# A minibinder against an imelysin-like protein

A phenylalanine stood out from one of the target's helices, with leucines and other aromatic rings nearby and an arginine one turn along. This surface belonged to an imelysin-like domain-containing protein from an Acidimicrobiia bacterium, and its partner was a minibinder of 67 residues. All structures and effects on binding described here came from a predictive model, not from experiments.

Target sequence: MTRRFIPIVIVLLVAAGCSGEAEDPTATYFEDAAVISTLYEASALTHFTDYRTALEGATAETGDRIFVEANQTLFAGLSDAFDTAVTGLSGLTPPDTAVSEHDAWVSAARALRDVFQDADGQLAQLTEAPAANTVVSGLPLADLQAAYRTACESVAALADGEPVATIACQPPGNGA

Starting binder: MKYEFEYDAETKILTVKTDGEEKKFKKDDLIYESNMSDENFAVFVVIYFNMGFGIFYNKDGELVIEV

In silico complex, binder last:
């Protein structure tokens, strides 16, 4: 004969009060997108700072080798920064009004990740500055970056009037 | 925003074009790495301007280019 006397404990879950902006899916999307864009900007700035520092070490005798190595290191860093941005943005659920703009932004970030990953791989196989410079000059960076900026700005425009952080669409290191 | 640029190694002049404006800068007036050849500078400008570090300071610390 087993006697059970476990008291029934009624647990009252008090729902948190209104947290207006934190519980708004549209505002949450734009805040998270702003964080991701700002983290990309900070990462890219670090990579470009390291790039300039590496070039400061160049002499007339080492200048070409250091330049090729610094470009390769930069491209690996930028590929990683865009991969992080792609991963973050792809994890977001855009509001219905922003799906097309969000998808264009992810696609543009992915294209930049891929071009820098490919450029890094090509430079890893090269030891001479003229061949490396031909690779870099052939990269469609102007068009890809313009597509990224346009897509990022199109999302930022949809955030207009939201009390959220500003989406960072400018290239890193712009002092304006 | 999309910009175009061209470096002339003979004259050492960088031309930057944006939205109907054109600005010209001497390589030696830009704050950049001092041992960079003209060939490497032309490539450096492609990377730097397209990726958003199109901000150059001259040797006196004055802003001369902003993209």

The binder laid a helix across target F48, F67 and F75. The loop before that helix reached toward target A58, and the loop after it lay near target G173. Each candidate carried one or two mutations in the binder and was compared with the current lead, initially the starting design.

## The binder helix and its flanking loops

The mutation I to V at position 47 was predicted to be harmless, though no improvement, and the lead was unchanged. In the binder helix, isoleucine had touched target F48, F75 and V136, whereas the shorter valine reached only F75. Binder F56 gained a contact with target R52, which may have offset the loss.

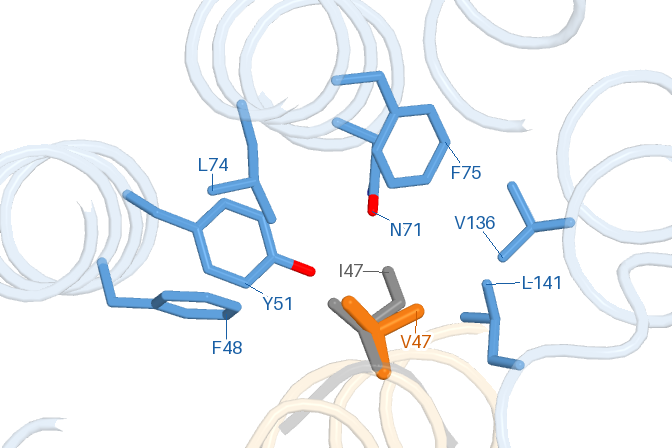
I to V at position 47 near target F48, F75 and V136, with the old side chain gray, the new one orange and target residues blue. The close-ups each come from a single predicted structure, whose polar contacts are dashed; a bond that most other predictions lack is treated as absent in the text.

With N to S at position 50, predicted affinity increased, and this candidate became the current lead. Both residues sat in the helix against target L141 and A142. A smaller side chain may have fitted that spot more easily, but the contacts did not explain the gain: the salt bridge from binder K2 to target D143 disappeared, as did some nonpolar packing.

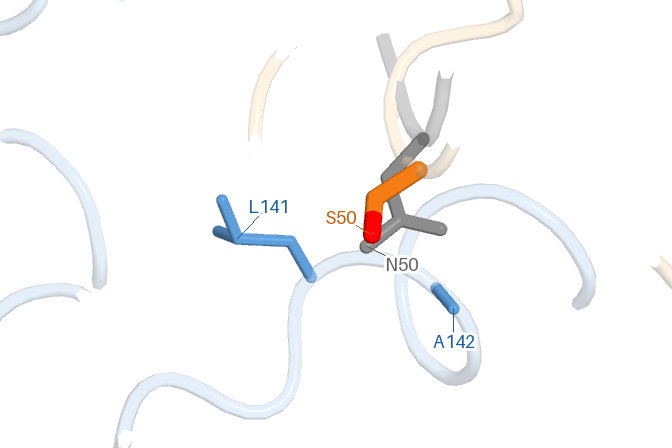
N to S at position 50, beside target L141 and A142.

Pairing E to L at position 33 with F to K at position 53 was predicted to be very harmful, and the pair was dropped. The model could no longer place the binder reliably. Binder E33 had formed a salt bridge with target R52, while binder F53, in the opposite loop, had rested on target F48, P172 and G173. Removing an ion pair or putting a charge on a nonpolar patch could each have been responsible.

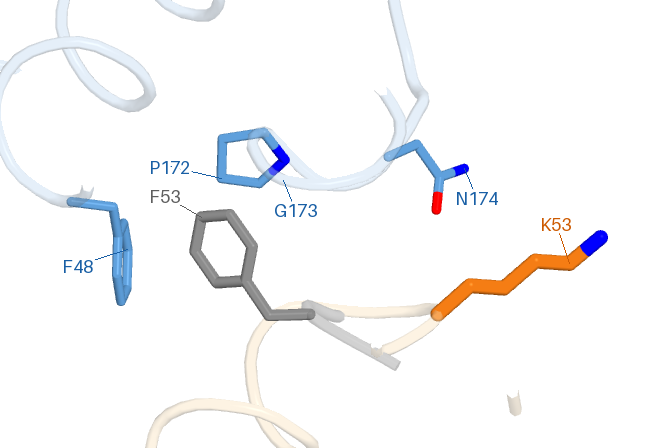
F to K at position 53, overlaid on the earlier pose with target F48, P172, G173 and N174.

S to E at position 50, together with G to W at position 52, was predicted to destabilize the complex severely and was not kept. The glutamate added a hydrogen bond to the backbone of target A142. The tryptophan covered target L45, F48, P171 and P172, where glycine had made little contact. However, the binder shifted, pulling its F44 off target F67 and its F53 off target F48. The added bulk probably displaced packing that mattered more.

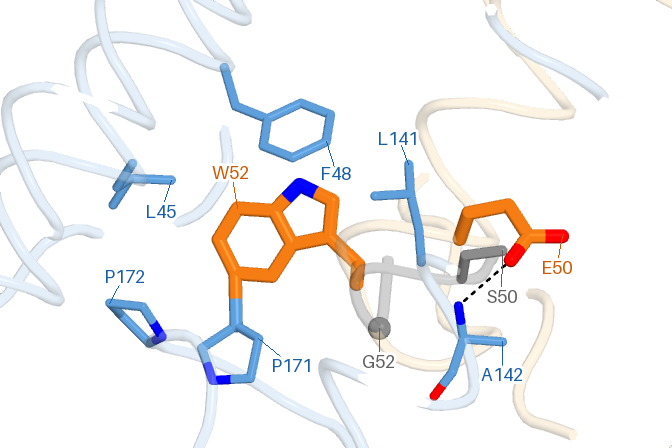
S to E at position 50 and G to W at position 52, among target L45, F48, L141, A142, P171 and P172.

## The helix face and its rim

The mutations F to I at position 44 and V to S at position 46 were predicted to stabilize the complex, and both entered the lead. Isoleucine met the same target residues as the ring had, Y51, L55 and F67, while position 46 had no lasting target contact in either form. Binder Y32 now touched target E56, binder M36 reached target G63, and binder E39 gained a backbone hydrogen bond to target N133. The helix may have settled more closely, although neither mutation could be credited alone.

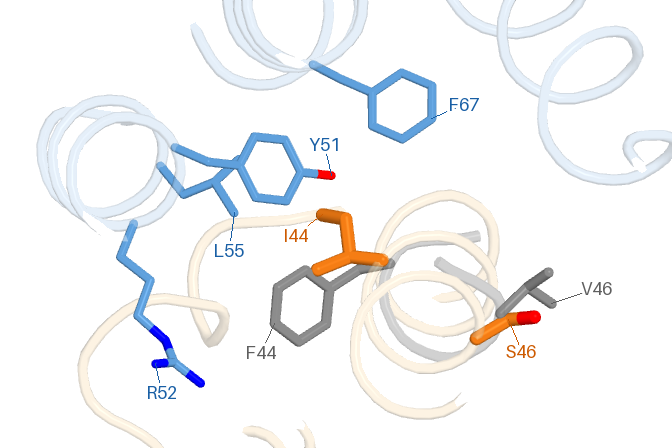
F to I at position 44 and V to S at position 46, with target Y51, R52, L55 and F67.

Y to E at position 32 left predicted affinity about the same, so the tyrosine stayed. Its ring had lain on target R52 and E56, and the glutamate held on to neither. Further along the loop, binder N35 gained a hydrogen bond to the backbone of target A60, while binder N40 lost its bond to target D64. The gains and losses appeared to balance.

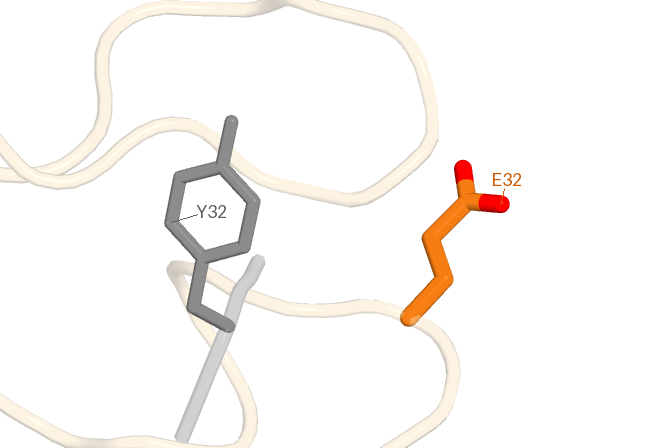
Y to E at position 32, with the old binder overlaid on the new pose and no target residue near enough to draw.

V to S at position 43 and I to L at position 47 were together predicted to be helpful, giving a new lead. Valine had leaned on target F67, V136 and S137, whereas serine formed a hydrogen bond with target N133. Leucine kept the contacts with target F48 and F75. Binder Y32 also gained a backbone-to-backbone hydrogen bond with target E56, and binder M51 reached target L141. A small polar group plausibly suited the asparagine beside the hydrophobic patch, but the two mutations were not tested separately.

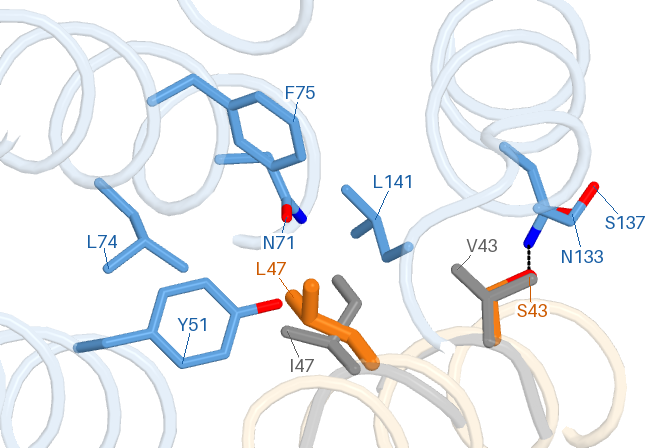
V to S at position 43 and I to L at position 47, near target L74, F75, N133 and S137.

Predicted affinity decreased with Y to E at position 32 plus M to F at position 36, and the lead stood. The glutamate gave up the tyrosine's packing and its newly formed backbone bond to target E56. The phenylalanine kept the methionine's contacts with target L55, G63 and F67 and added A58. Hydrogen bonds from binder N40 to target D64 and from binder F53 to target R52 were lost, suggesting a disturbance beyond the mutated loop.

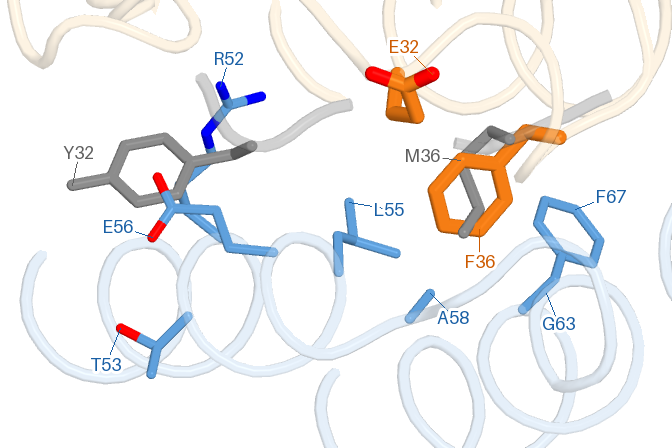
Y to E at position 32 and M to F at position 36, with target R52, L55, E56, A58 and F67.

S to K at position 50 was predicted to be harmful and was discarded. Lysine still touched target L141 and A142 and added a hydrogen bond to the backbone of target L139. Next to it, though, binder M51 left target F82, and binder F53 left target A44 and L45. Since asparagine and the glutamate-bearing candidate had also fared worse than serine, this end of the helix seemed to favor a small residue.

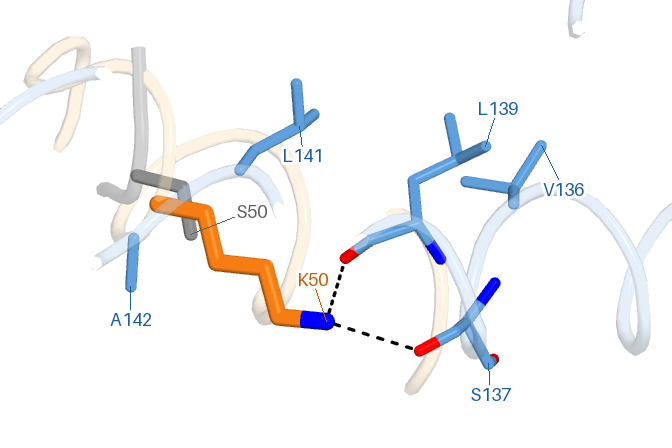
S to K at position 50, beside target L139, L141 and A142.

## The loop facing target E56 and A58

The mutation I to E at position 31 was predicted to destabilize the complex, so isoleucine was retained. It had only grazed target E56, and the glutamate found no lasting partner. Two backbone hydrogen bonds vanished, from binder Y32 to target E56 and from binder F53 to target R52. Charge repulsion was one possible cause, and a change in loop shape was another.

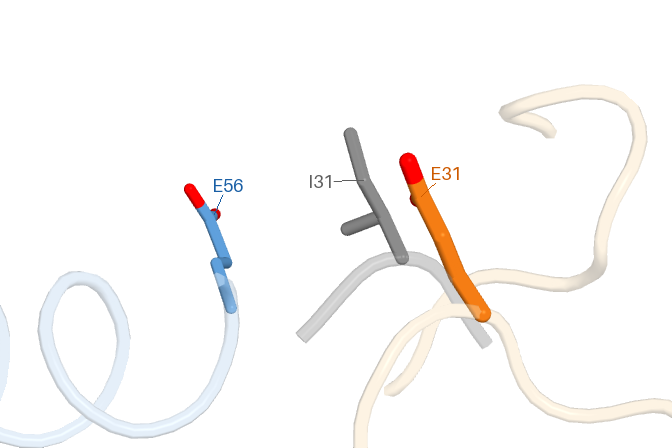
I to E at position 31, near target E56.

With N to K at position 35 and M to F at position 36, predicted affinity decreased sharply, and neither was adopted. Lysine preserved the hydrogen bond to the backbone of target A58 but lost the asparagine's packing on A58 and T59. Phenylalanine again extended to target A58. The backbone bonds of binder Y32 and F53 broke, and binder I44 left target Y51. Two larger neighbors may have been more than this loop could accommodate.

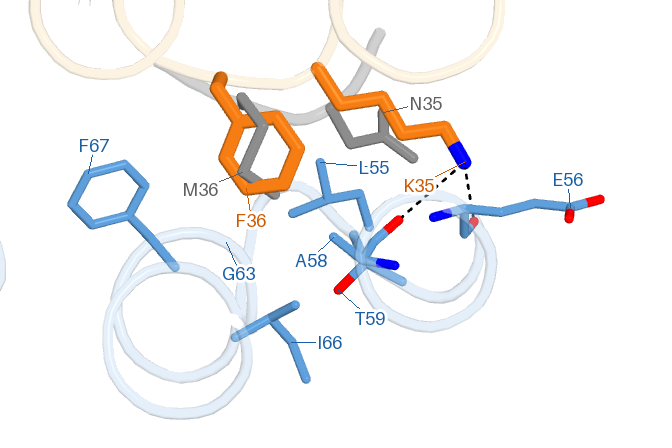
N to K at position 35 and M to F at position 36, with target L55, A58, T59, G63 and F67.

I to L at position 31 combined with E to L at position 33 was predicted to be harmful and was set aside. Both positions were peripheral in the lead, and the leucines did no more than brush target L55, from position 33. Yet the same two backbone bonds disappeared, and binder L47 lost target F48. These residues may have mattered by shaping the loop, since even an uncharged replacement at position 31 accompanied its loosening.

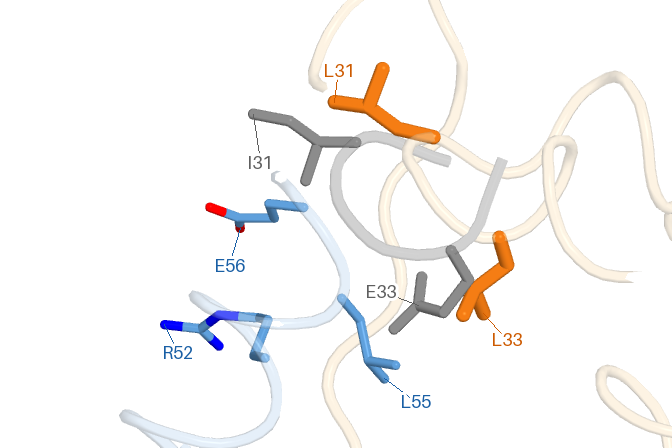
I to L at position 31 and E to L at position 33, near target R52, L55 and E56.

A candidate with Y to E at position 32 and N to K at position 35 was predicted to destabilize the complex greatly and did not replace the lead. Lysine kept the asparagine's contacts with target A58 and T59, but glutamate lost hold of target R52 and E56. Binder M36 slipped off target L55, and binder N40 lost its bond to target D64. Both candidates with K35 had done very poorly, which cast suspicion on the lysine without isolating it.

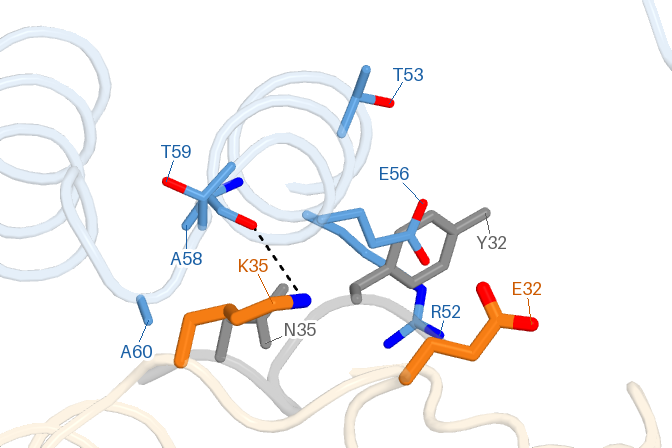
Y to E at position 32 and N to K at position 35, with target R52, E56, A58 and T59.

For M to F at position 36 alone, predicted affinity decreased, and methionine stayed. The ring added target A58 to the contacts with L55, G63 and F67. In exchange, binder Y32 lost its packing on target R52 and its bond to target E56, and binder I44 lost target Y51. A flexible methionine could probably adapt to this space, whereas a rigid ring moved its neighbors.

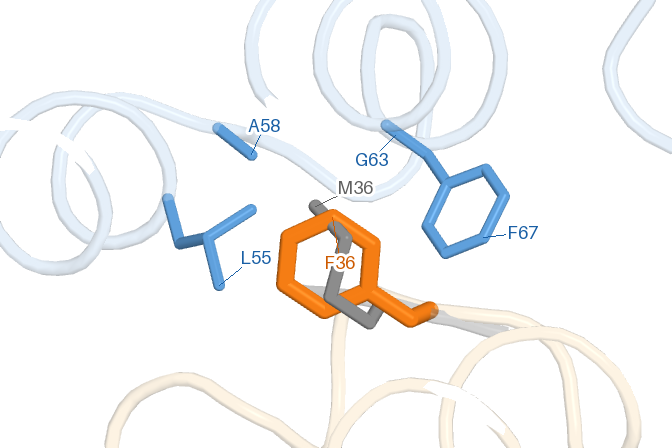
M to F at position 36, among target L55, A58, G63 and F67.

I to E at position 31 with Y to E at position 32 was predicted to be harmful, leaving the lead in place. Binder E31 made no lasting contact. Binder E32 lay against target E56, bringing like charges together, and lacked the tyrosine's backbone bond and its contact with target R52. Added negative charge seemed a poor match for this acidic spot.

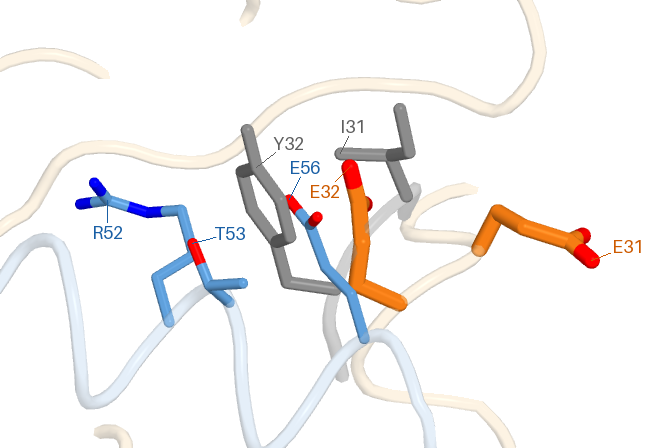
I to E at position 31 and Y to E at position 32, near target R52, T53 and E56.

## Polar helix contacts and the outer interface

N to Q at position 40 and S to N at position 43 were predicted to be severely harmful and were rejected. No dependable bound arrangement emerged. In the lead, binder N40 had formed hydrogen bonds with target D64 and N133 while resting on F67, and binder S43 had also bonded to N133. Both replacements were polar but longer, so this network probably depended on reach as well as chemistry.

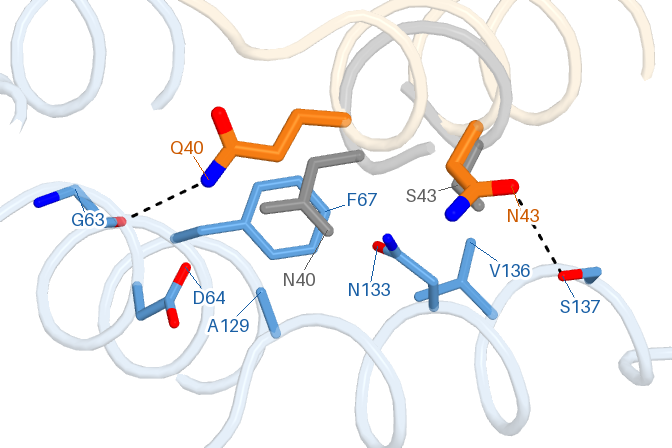
N to Q at position 40 and S to N at position 43, with target D64, F67 and N133.

E to Y at position 33 and V to Q at position 67 were predicted to destabilize the complex and were not carried forward. Tyrosine packed against target L55, which glutamate had scarcely reached. At the binder's C-terminus, glutamine lost the valine's backbone-to-backbone bond with target N174, perhaps because valine better favors a strand. The backbone bonds of binder Y32 and F53 also broke, and the cost could not be assigned to either mutation.

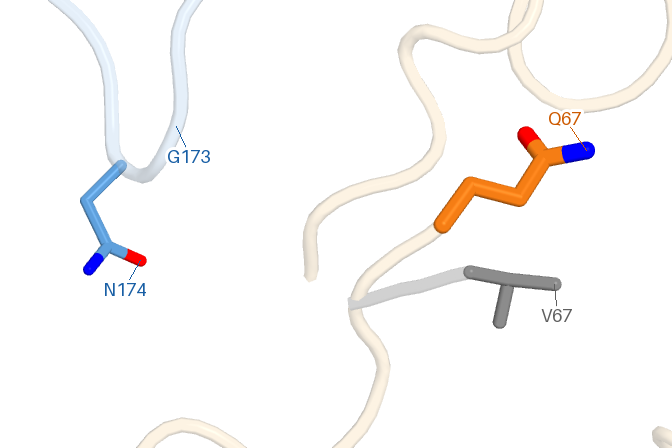
V to Q at position 67, near target G173 and N174.

Predicted affinity decreased with N to D at position 35 and F to W at position 53, and the lead was retained. Aspartate still touched target A58 but lost the hydrogen bond to its backbone, plausibly because it lacks the amide donor. Tryptophan kept target A44, L45 and F48 and added P171, but lost the backbone bond to target R52. Binder L47 also came away from target F48.

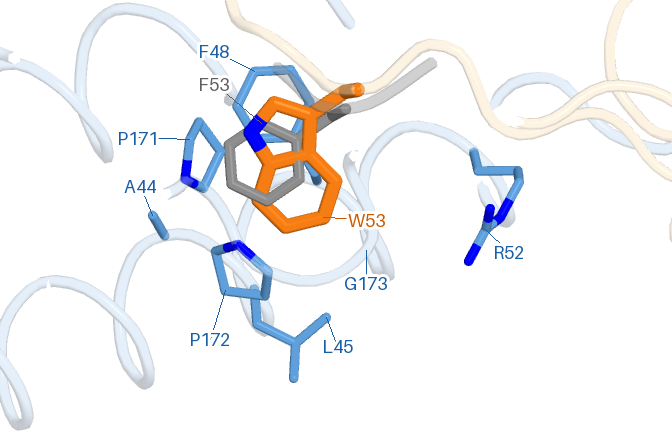
F to W at position 53, among target A44, L45, F48, R52 and P171.

## What the target asked of a binder

The best design carried five mutations: V to S at position 43, F to I at position 44, V to S at position 46, I to L at position 47 and N to S at position 50. Its predicted binding was far better than that of the starting design, and its interface was modelled with confidence.

Final binder: MKYEFEYDAETKILTVKTDGEEKKFKKDDLIYESNMSDENFASIVSLYFSMGFGIFYNKDGELVIEV

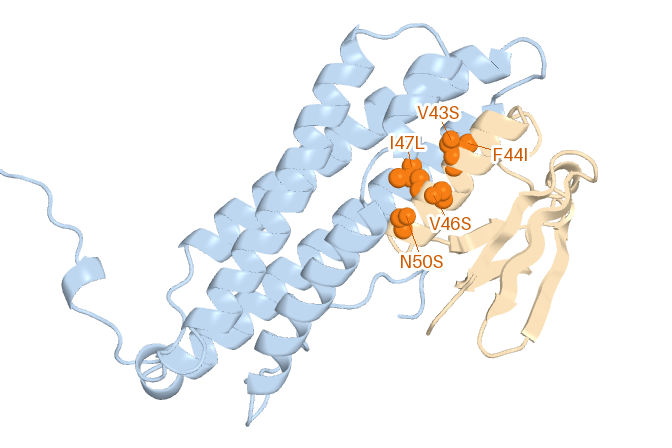
The final complex, with the target pale blue, the binder pale orange and side chains that differ from the start as orange spheres.

The predictions favored a hydrophobic center of moderate bulk. Binder L47, Y48, M51 and F53 surrounded target F48, with M51 extending to target F82 and F116. Aliphatic I44 and flexible M36 of the binder covered target L55 and F67.

Beside that center, they favored short polar side chains: binder N40 and S43 at target N133, binder N35 at the backbone of target A58, and a small serine at position 50 against target L141 and A142. Backbone hydrogen bonds secured the edges, joining binder Y32 to target E56, binder F53 and I55 to target R52, and binder G52 and V67 to target N174.

The clearest things to avoid were a ring at binder position 36, lysine at 50 and glutamate at 31, each predicted to be harmful alone. Paired mutations also argued, less directly, against lysine or aspartate at 35, longer residues at 40 and 43, tryptophan at 52, and lysine or tryptophan at 53. A larger side chain often gained a contact of its own while its neighbors lost theirs, and the predictions generally favored residues that let the helix and both loops stay seated together.